Side-chain replacements in a minibinder against a bacterial RNA polymerase alpha subunit C-terminal domain-containing protein

The target is a bacterial RNA polymerase alpha subunit C-terminal domain-containing protein, or possibly one domain of it.

Target sequence: MTASENNRTCKKGHHYSKTSDCPTCPICEAERKPKSGFLSVLSAPARRALESKNINTVEDLSKYSQEEILSWHGIGPSSIPKLLEELKKNGLSF

Starting binder sequence: SNPYLRQARRLLKDFAKTFEKVGKEDPEIKELFTNELEANLDDIQFVKGPAMLDNLLDQMIDLMEMAAALRPDFQPFLDEIKRIKKEFEQNQ

A model of the two together, with the target as the first chain:
Amino acid sequence: MTASENNRTCKKGHHYSKTSDCPTCPICEAERKPKSGFLSVLSAPARRALESKNINTVEDLSKYSQEEILSWHGIGPSSIPKLLEELKKNGLSF
Amino acid sequence: SNPYLRQARRLLKDFAKTFEKVGKEDPEIKELFTNELEANLDDIQFVKGPAMLDNLLDQMIDLMEMAAALRPDFQPFLDEIKRIKKEFEQNQ
Repeated sequence: MTASENNRTCKKGHHYSKTSDCPTCPICEAERKPKSGFLSVLSAPARRALESKNINTVEDLSKYSQEEILSWHGIGPSSIPKLLEELKKNGLSF
Repeated sequence: SNPYLRQARRLLKDFAKTFEKVGKEDPEIKELFTNELEANLDDIQFVKGPAMLDNLLDQMIDLMEMAAALRPDFQPFLDEIKRIKKEFEQNQ
């Protein structure tokens, strides 16, 4: 067992518990969260959904309809207003 | 009404109460997960039909898995949401 109270040590040395089925280090996931930009406003599942479609910029996002985006696994209704706000900040729309 | 939606709503409400208590003791937990918790609380209000519920249950599992990995206080919530998800899938 790795030598931490949390029972696991990730590749970067963060300690966390292995008592769950958690596949990732929560601290590394938080560090991976964008500090600014349109992806920073989303929950981790929503970010992963957009990243899986190679959507990394608001311009990429504008290629899709609101209905399409809402259909993706990981995207919930609360994400749509946040994405609309980011598009409007950049002079874009769905 | 859908029994799994009712169960998920109750569980998320109880999770949010524990999250508030733990967050007062450990502000890092509050910072890490508040936005995701708020997204789940908002989304659960708009669930319509089994596809949206299935998606929400996965979002709740993601949140509760990461919280339980850092604080054992959250392990019972992770166990319960996984049970709800399993039973929901079996009754589709």

All structures and binding changes described here are computational predictions, not experimental observations.

(1) One would expect the E36D variant to bind the target far more tightly than the starting binder. In binder helix 2, E36 rests against target S43. D36 keeps that contact and adds a hydrogen bond to the backbone of target A44. Aspartate is one methylene shorter than glutamate, which probably places its negative charge better against this stretch of backbone. This candidate becomes the template, the best design so far and the one in which further replacements are made.

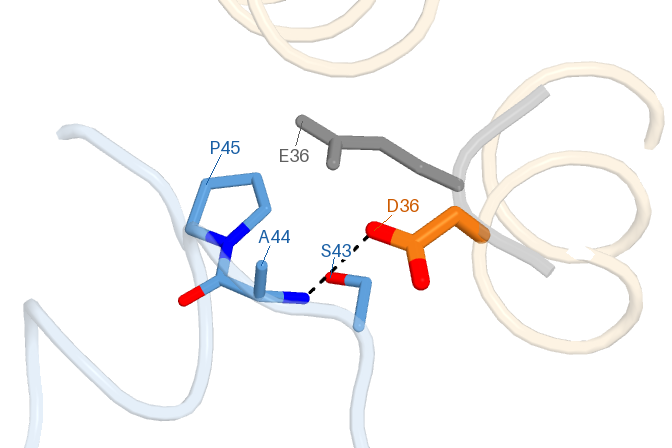
E36D beside target S43, A44 and P45, with the old side chain in gray, the new one in orange and target residues in blue. Only one of the repeated predictions is pictured each time, with dashes for its possible hydrogen bonds; the text goes by what most predictions agree on, which may be fewer bonds.

(2) The replacement E65Y is predicted to leave affinity about as it is. E65, in binder helix 3, hydrogen-bonds to target S20 and lies against S20 and C22. The tyrosine gives up these contacts and meets target P26 instead. Packing a ring against proline may roughly repay the lost polar interaction. The template keeps E65.

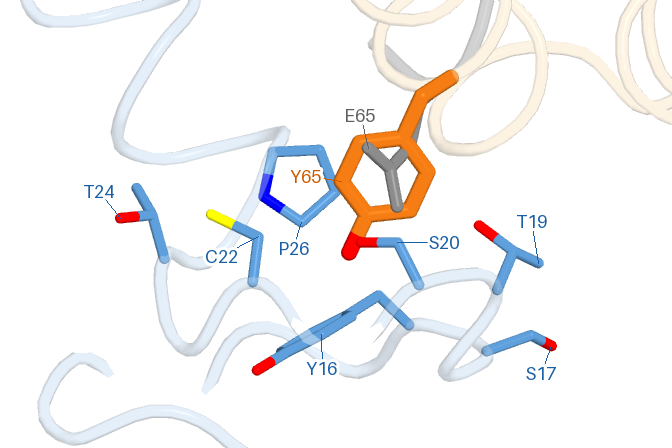
E65Y with nearby target residues, including S20, C22 and P26.

(3) Engineered into the template, D42L/D43F greatly loosens predicted binding. In binder helix 2, D42 only grazes target S78, whereas D43 sits against target G76, P77 and S78 and hydrogen-bonds to both the backbone and the side chain of S78. The candidate cannot be placed reliably on the target, so its contacts are unknown. Loss of the D43 hydrogen bonds is a plausible cause, although the effects of the paired replacements cannot be separated. Neither is kept.

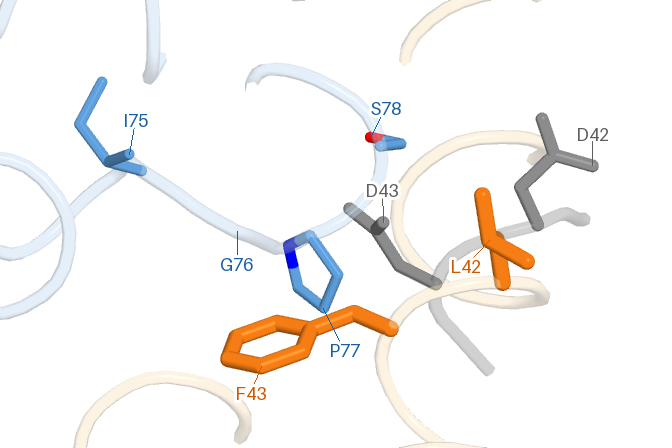
D42L/D43F beside target I75, G76, P77 and S78.

(4) For this binder, L70F is computed to help binding. L70, in helix 3, contacts target I27, and the phenylalanine reaches both I27 and A30. Elsewhere, binder M66 gains contact with target A30 as binder L32 loses it, binder E65 meets target P26, and binder N55 forms a hydrogen bond to target H73. The larger, flat side chain appears to cover the nonpolar face of this target helix more fully. L70F is carried forward.

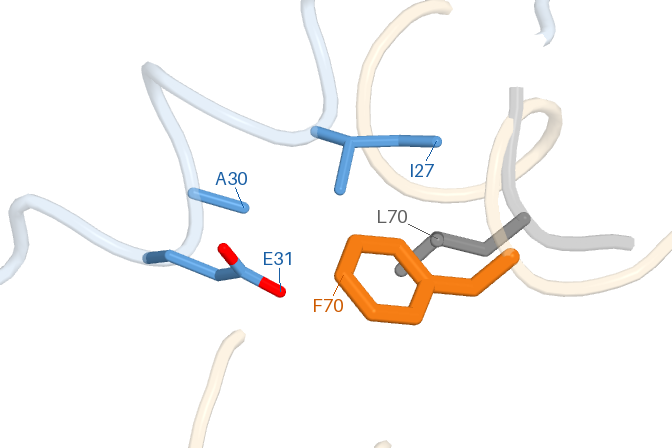
L70F beside target I27, A30 and E31.

(5) Against the template, D58L likely loses on binding. D58, in binder helix 3, lies against target H73 and hydrogen-bonds to it, while the leucine side chain cannot make that bond and hardly reaches the histidine. One turn away, binder N55 also loses its packing with H73 and its hydrogen bonds to the backbone of target G74 and I75. This suggests that D58 helps steady a wider polar network along the target loop. D58 stays.

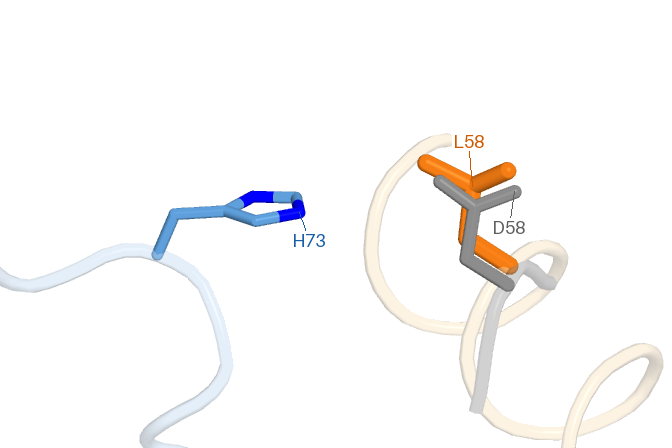
D58L beside target H73.

(6) The N35S variant would be expected to bind more weakly than the template. N35, in binder helix 2, hydrogen-bonds to the backbone of target S40, and the shorter serine bonds to target K33 instead. Binder D62 also loses contact with target P45, and binder E28 comes close to the like-charged target E31. The new hydrogen bond apparently does not make up for these changes, and the candidate is set aside.

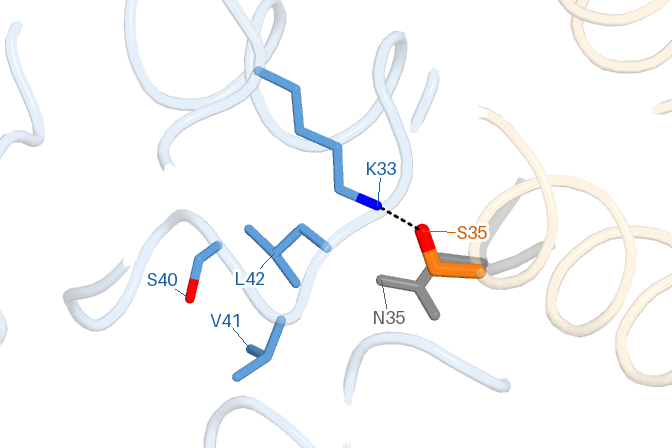
N35S among target K33, S40, V41 and L42.

(7) A69L weakens the modelled affinity for the target. A69, in binder helix 3, fits against target P26 and I27, but leucine touches only P26. Binder L32 takes over from F33 in contacting target A30, and hydrogen bonds are lost from binder N35 to the target S40 backbone and from binder N55 to target H73. Such scattered changes suggest that the extra bulk nudges the binder out of its fit. The template retains alanine.

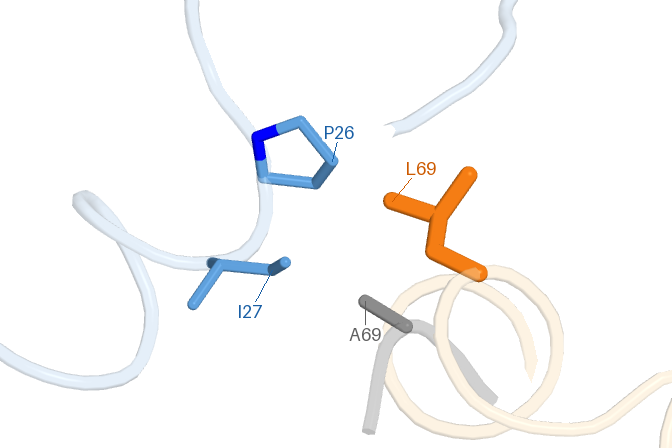
A69L beside target P26 and I27.

(8) Introduced into the template, Q59N is predicted to tighten binding. Q59, in binder helix 3, rests on target P45. Asparagine preserves this contact and adds a hydrogen bond to the backbone of target G74. Both side chains end in an amide, so the gain probably comes from geometry, with the shorter one presenting its amide at a suitable distance from the loop. Q59N joins E36D and L70F in the template.

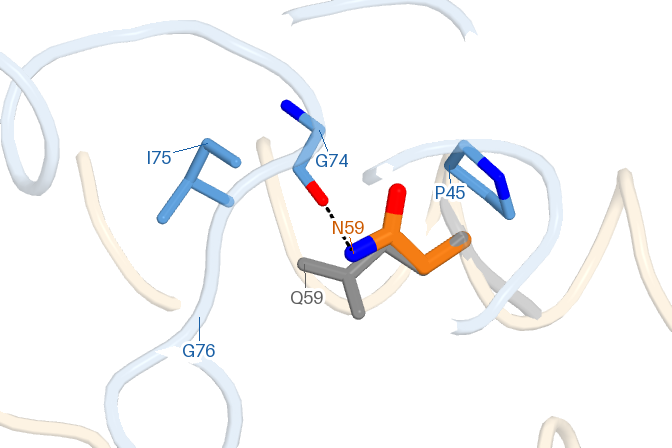
Q59N among target P45, G74, I75 and G76.

(9) In this binder, A69I is expected to hinder binding. Like leucine, isoleucine keeps the contact with target P26 and gives up the one with I27. Binder M52 also parts from target P77. Both larger aliphatic residues thus reach less of the target helix than alanine does, which suggests that the close approach here leaves room for little more than a methyl group. The replacement is dropped.

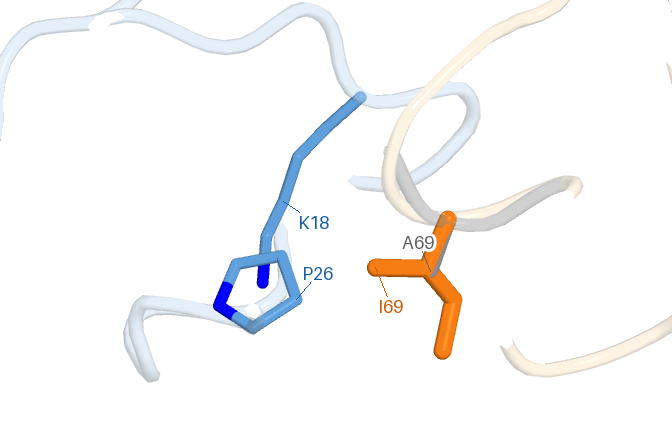
A69I near target K18 and P26, with the old binder laid onto the new pose.

(10) Set against the template, N35D/F70H likely loses on binding. Binder D35 exchanges the hydrogen bond to the target S40 backbone for a salt bridge with target K33, contact with S43 and a hydrogen bond to the A44 backbone. Binder H70 makes no lasting contact, where F70 covers target I27 and A30, and the binder shifts on the target. The lost nonpolar packing may outweigh the new polar contacts, but neither replacement is tested alone. The template is unchanged.

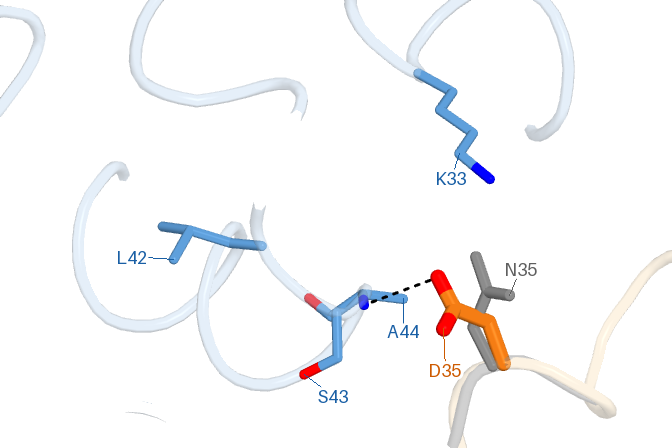
N35D among target K33, L42, S43 and A44, with the old binder laid onto the new pose.

(11) One would expect the L32A variant to hold the target more weakly than the template does. L32, in binder helix 2, only brushes target A30 and K33, and alanine retains just a marginal contact with K33. These contacts do little to explain the result. The leucine may instead support the packing of neighbouring binder side chains, and it is retained.

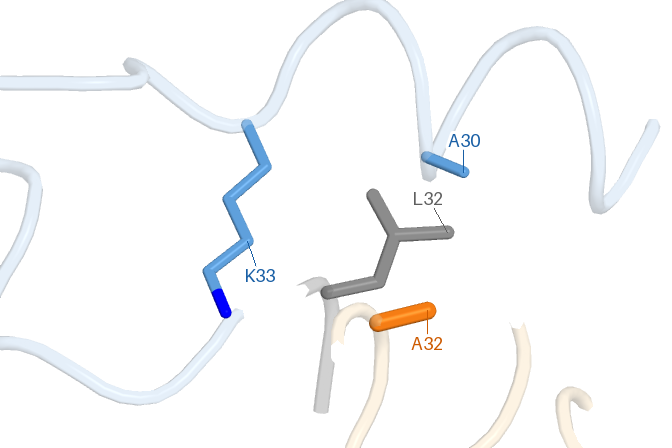
L32A near target A30 and K33.

(12) D43R sharply weakens predicted affinity. In the template, binder D43 lies against target G76 and P77 and hydrogen-bonds to the backbone and hydroxyl of S78. With arginine, no dependable arrangement of the complex emerges. A long, positively charged side chain is presumably unable to stand in for a compact hydrogen-bond acceptor here. This candidate shows that changing D43 alone is enough for a large computed loss, and it is not kept.

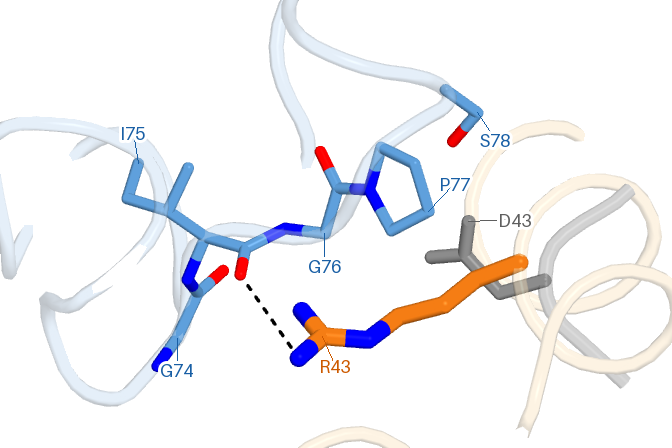
D43R beside the target segment from G74 to S78.

(13) Built into the template, F70Y roughly preserves modelled binding. The tyrosine ring covers target I27 and A30 just as the phenylalanine ring does, and its hydroxyl adds no new interaction. The shared six-membered ring therefore seems to supply what this patch needs. With no clear advantage for tyrosine, the template keeps F70.

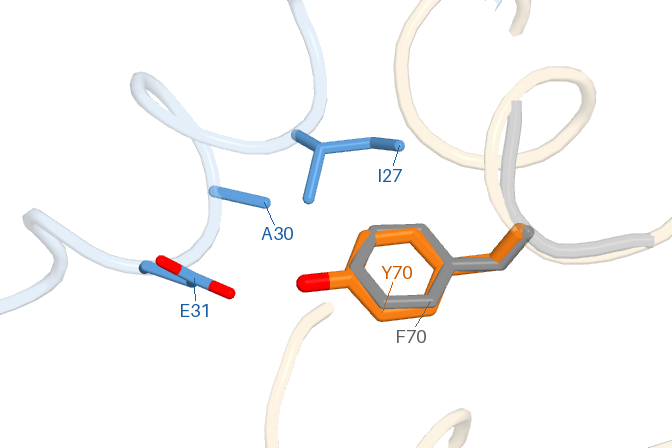
F70Y beside target I27, A30 and E31.

(14) For this binder, F70W is predicted to hinder binding. Tryptophan contacts target P26 and leaves I27 and A30, the residues that phenylalanine covers. Its fused rings are probably too large to settle in the same place. Taken with the leucine and tyrosine variants, this points to a preferred size and shape at binder position 70, beyond which more nonpolar surface does not help. F70 stays.

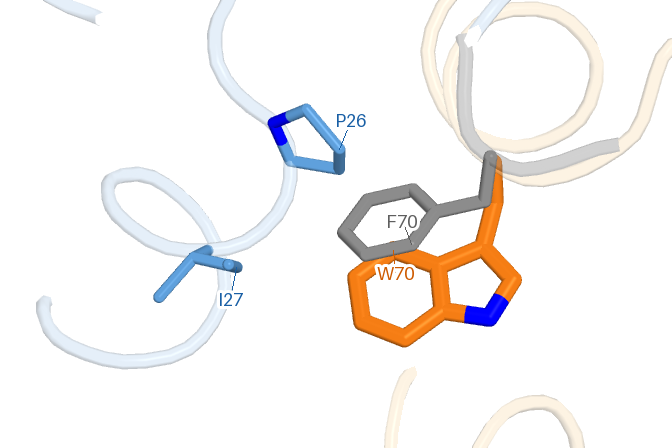
F70W near target P26 and I27, with the old binder laid onto the new pose.

(15) Relative to the template, N59Y likely comes out behind on binding. Tyrosine keeps the contact with target P45 and the hydrogen bond to the G74 backbone, and it adds packing against G74. However, binder N55 loses its hydrogen bonds to the backbone of target G74 and I75, and binder D58 loses its bond to target H73. The bulky ring appears to make its own contacts at its neighbours' expense. The template retains N59.

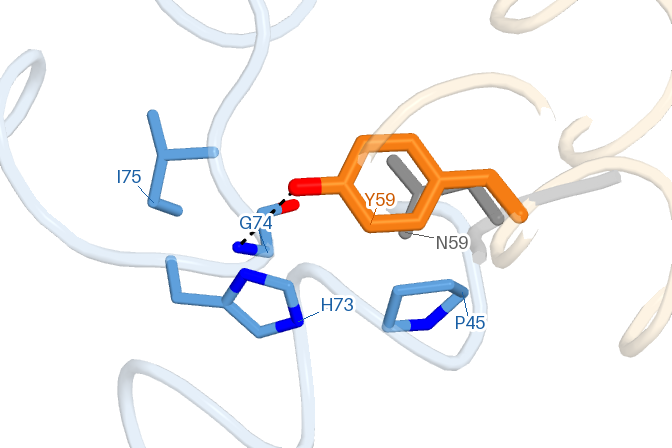
N59Y among target P45, H73, G74 and I75.

(16) Compared with the template, the D36T variant would be expected to bind more weakly. Threonine, like aspartate, touches target S43 and hydrogen-bonds to the A44 backbone, and binder N59 even gains contact with target G74. The contacts therefore do not account for the loss. Since glutamate also does less well here, one possibility is that the site favors short reach and negative charge together. D36 is kept.

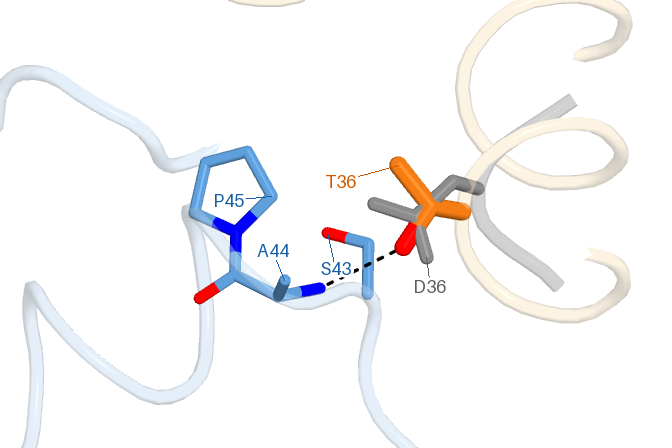
D36T beside target S43, A44 and P45.

(17) The pair D42I/K82V improves computed affinity for the target. In binder helix 2, I42 settles against target S78, which D42 scarcely reaches. In binder helix 4, V82 replaces the lysine's hydrogen bond to target T19 with a packing contact, and binder L78 also comes to rest on T19. Binder N59 gains contact with target G74, while binder M52 loses target P77. Added nonpolar packing at either site could explain the gain, so neither replacement can be credited alone. Both enter the template.

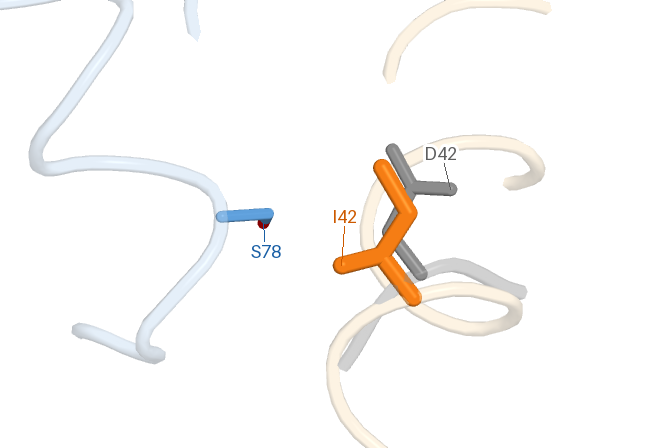
D42I beside target S78.

(18) Placed in the template, D43Y is predicted to loosen binding greatly. Tyrosine still lies against target G76 and P77 but makes none of the aspartate's hydrogen bonds to S78. Binder N55 loses its bond to the target I75 backbone, and binder N59 loses both its bond and its packing with target G74. A new salt bridge from binder E38 to target K82 and a hydrogen bond from binder N55 to target H73 do not compensate. Packing alone seems insufficient at this position, and D43 stays.

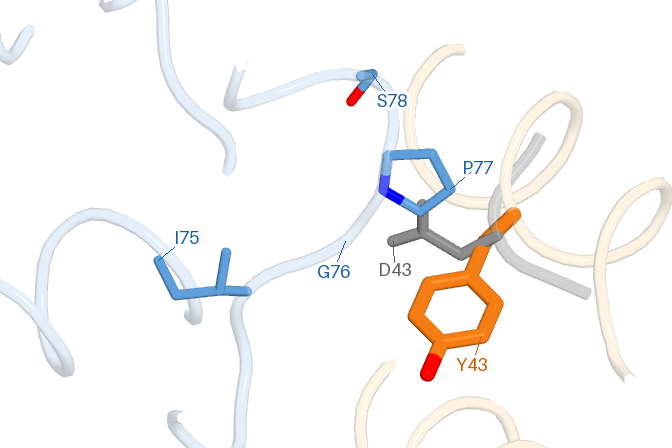
D43Y beside target I75, G76, P77 and S78.

(19) In this binder, D43S/D58I is expected to hinder binding severely. Binder S43 only skims target P77 and lacks the hydrogen bonds to S78, while binder I58 gives up target H73 and finds no stable partner. Binder N55 and N59 also lose their backbone hydrogen bonds along target G74 and I75. Binder E38 gains a salt bridge with target K82, and binder E65 meets target K18. The loss probably reflects the breakdown of the polar network, though it cannot be divided between the replacements. Neither is adopted.

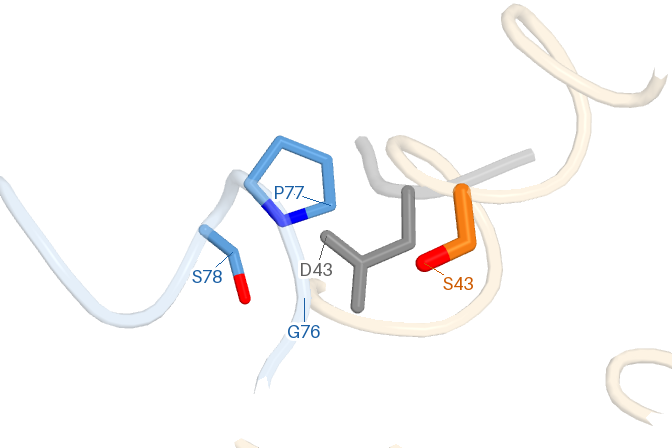
D43S beside target G76, P77 and S78.

The best design overall is candidate 17, which carries E36D/D42I/Q59N/L70F/K82V. It is predicted to bind far more tightly than the starting binder, and its interface is modelled with confidence.

Final binder sequence: SNPYLRQARRLLKDFAKTFEKVGKEDPEIKELFTNDLEANLIDIQFVKGPAMLDNLLDNMIDLMEMAAAFRPDFQPFLDEIVRIKKEFEQNQ

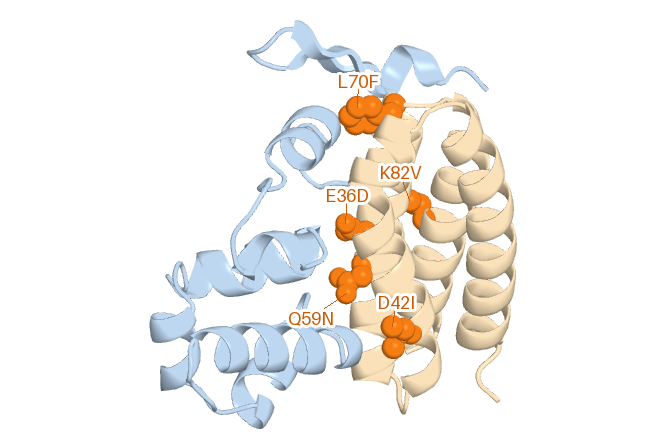
The final complex, with the target in pale blue, the binder in pale orange and the side chains that differ from the start as orange spheres.

The predictions favor short polar side chains along the target segment from H73 to S78. Binder D43, which hydrogen-bonds to target S78, appears the most sensitive position, since every candidate that replaces it suffers a large computed loss. Binder D58 engages target H73, while binder N55 and N59 bond to the adjoining loop backbone. Along the target stretch from S40 to R48, the predictions favor asparagine at binder position 35 and aspartate at 36, both hydrogen-bonding to backbone. Binder D62 adds a salt bridge with target R48, although no candidate tests its contribution.

Against target P26, I27 and A30, the predictions favor nonpolar side chains of matched size: alanine at binder position 69 and phenylalanine or tyrosine at 70. Binder F33 and M66 share this patch, and leucine is preferred to alanine at nearby binder position 32. Binder I42 and V82, facing target S78 and T19 respectively, are favored as a pair, and binder position 65 accepts either glutamate or tyrosine.

The changes to avoid, on these predictions, are replacing the binder's aspartates at 36, 43 and 58, shortening N35 to serine, and adding bulk where the fit seems already close, as with tyrosine at 59, leucine or isoleucine at 69, or tryptophan at 70.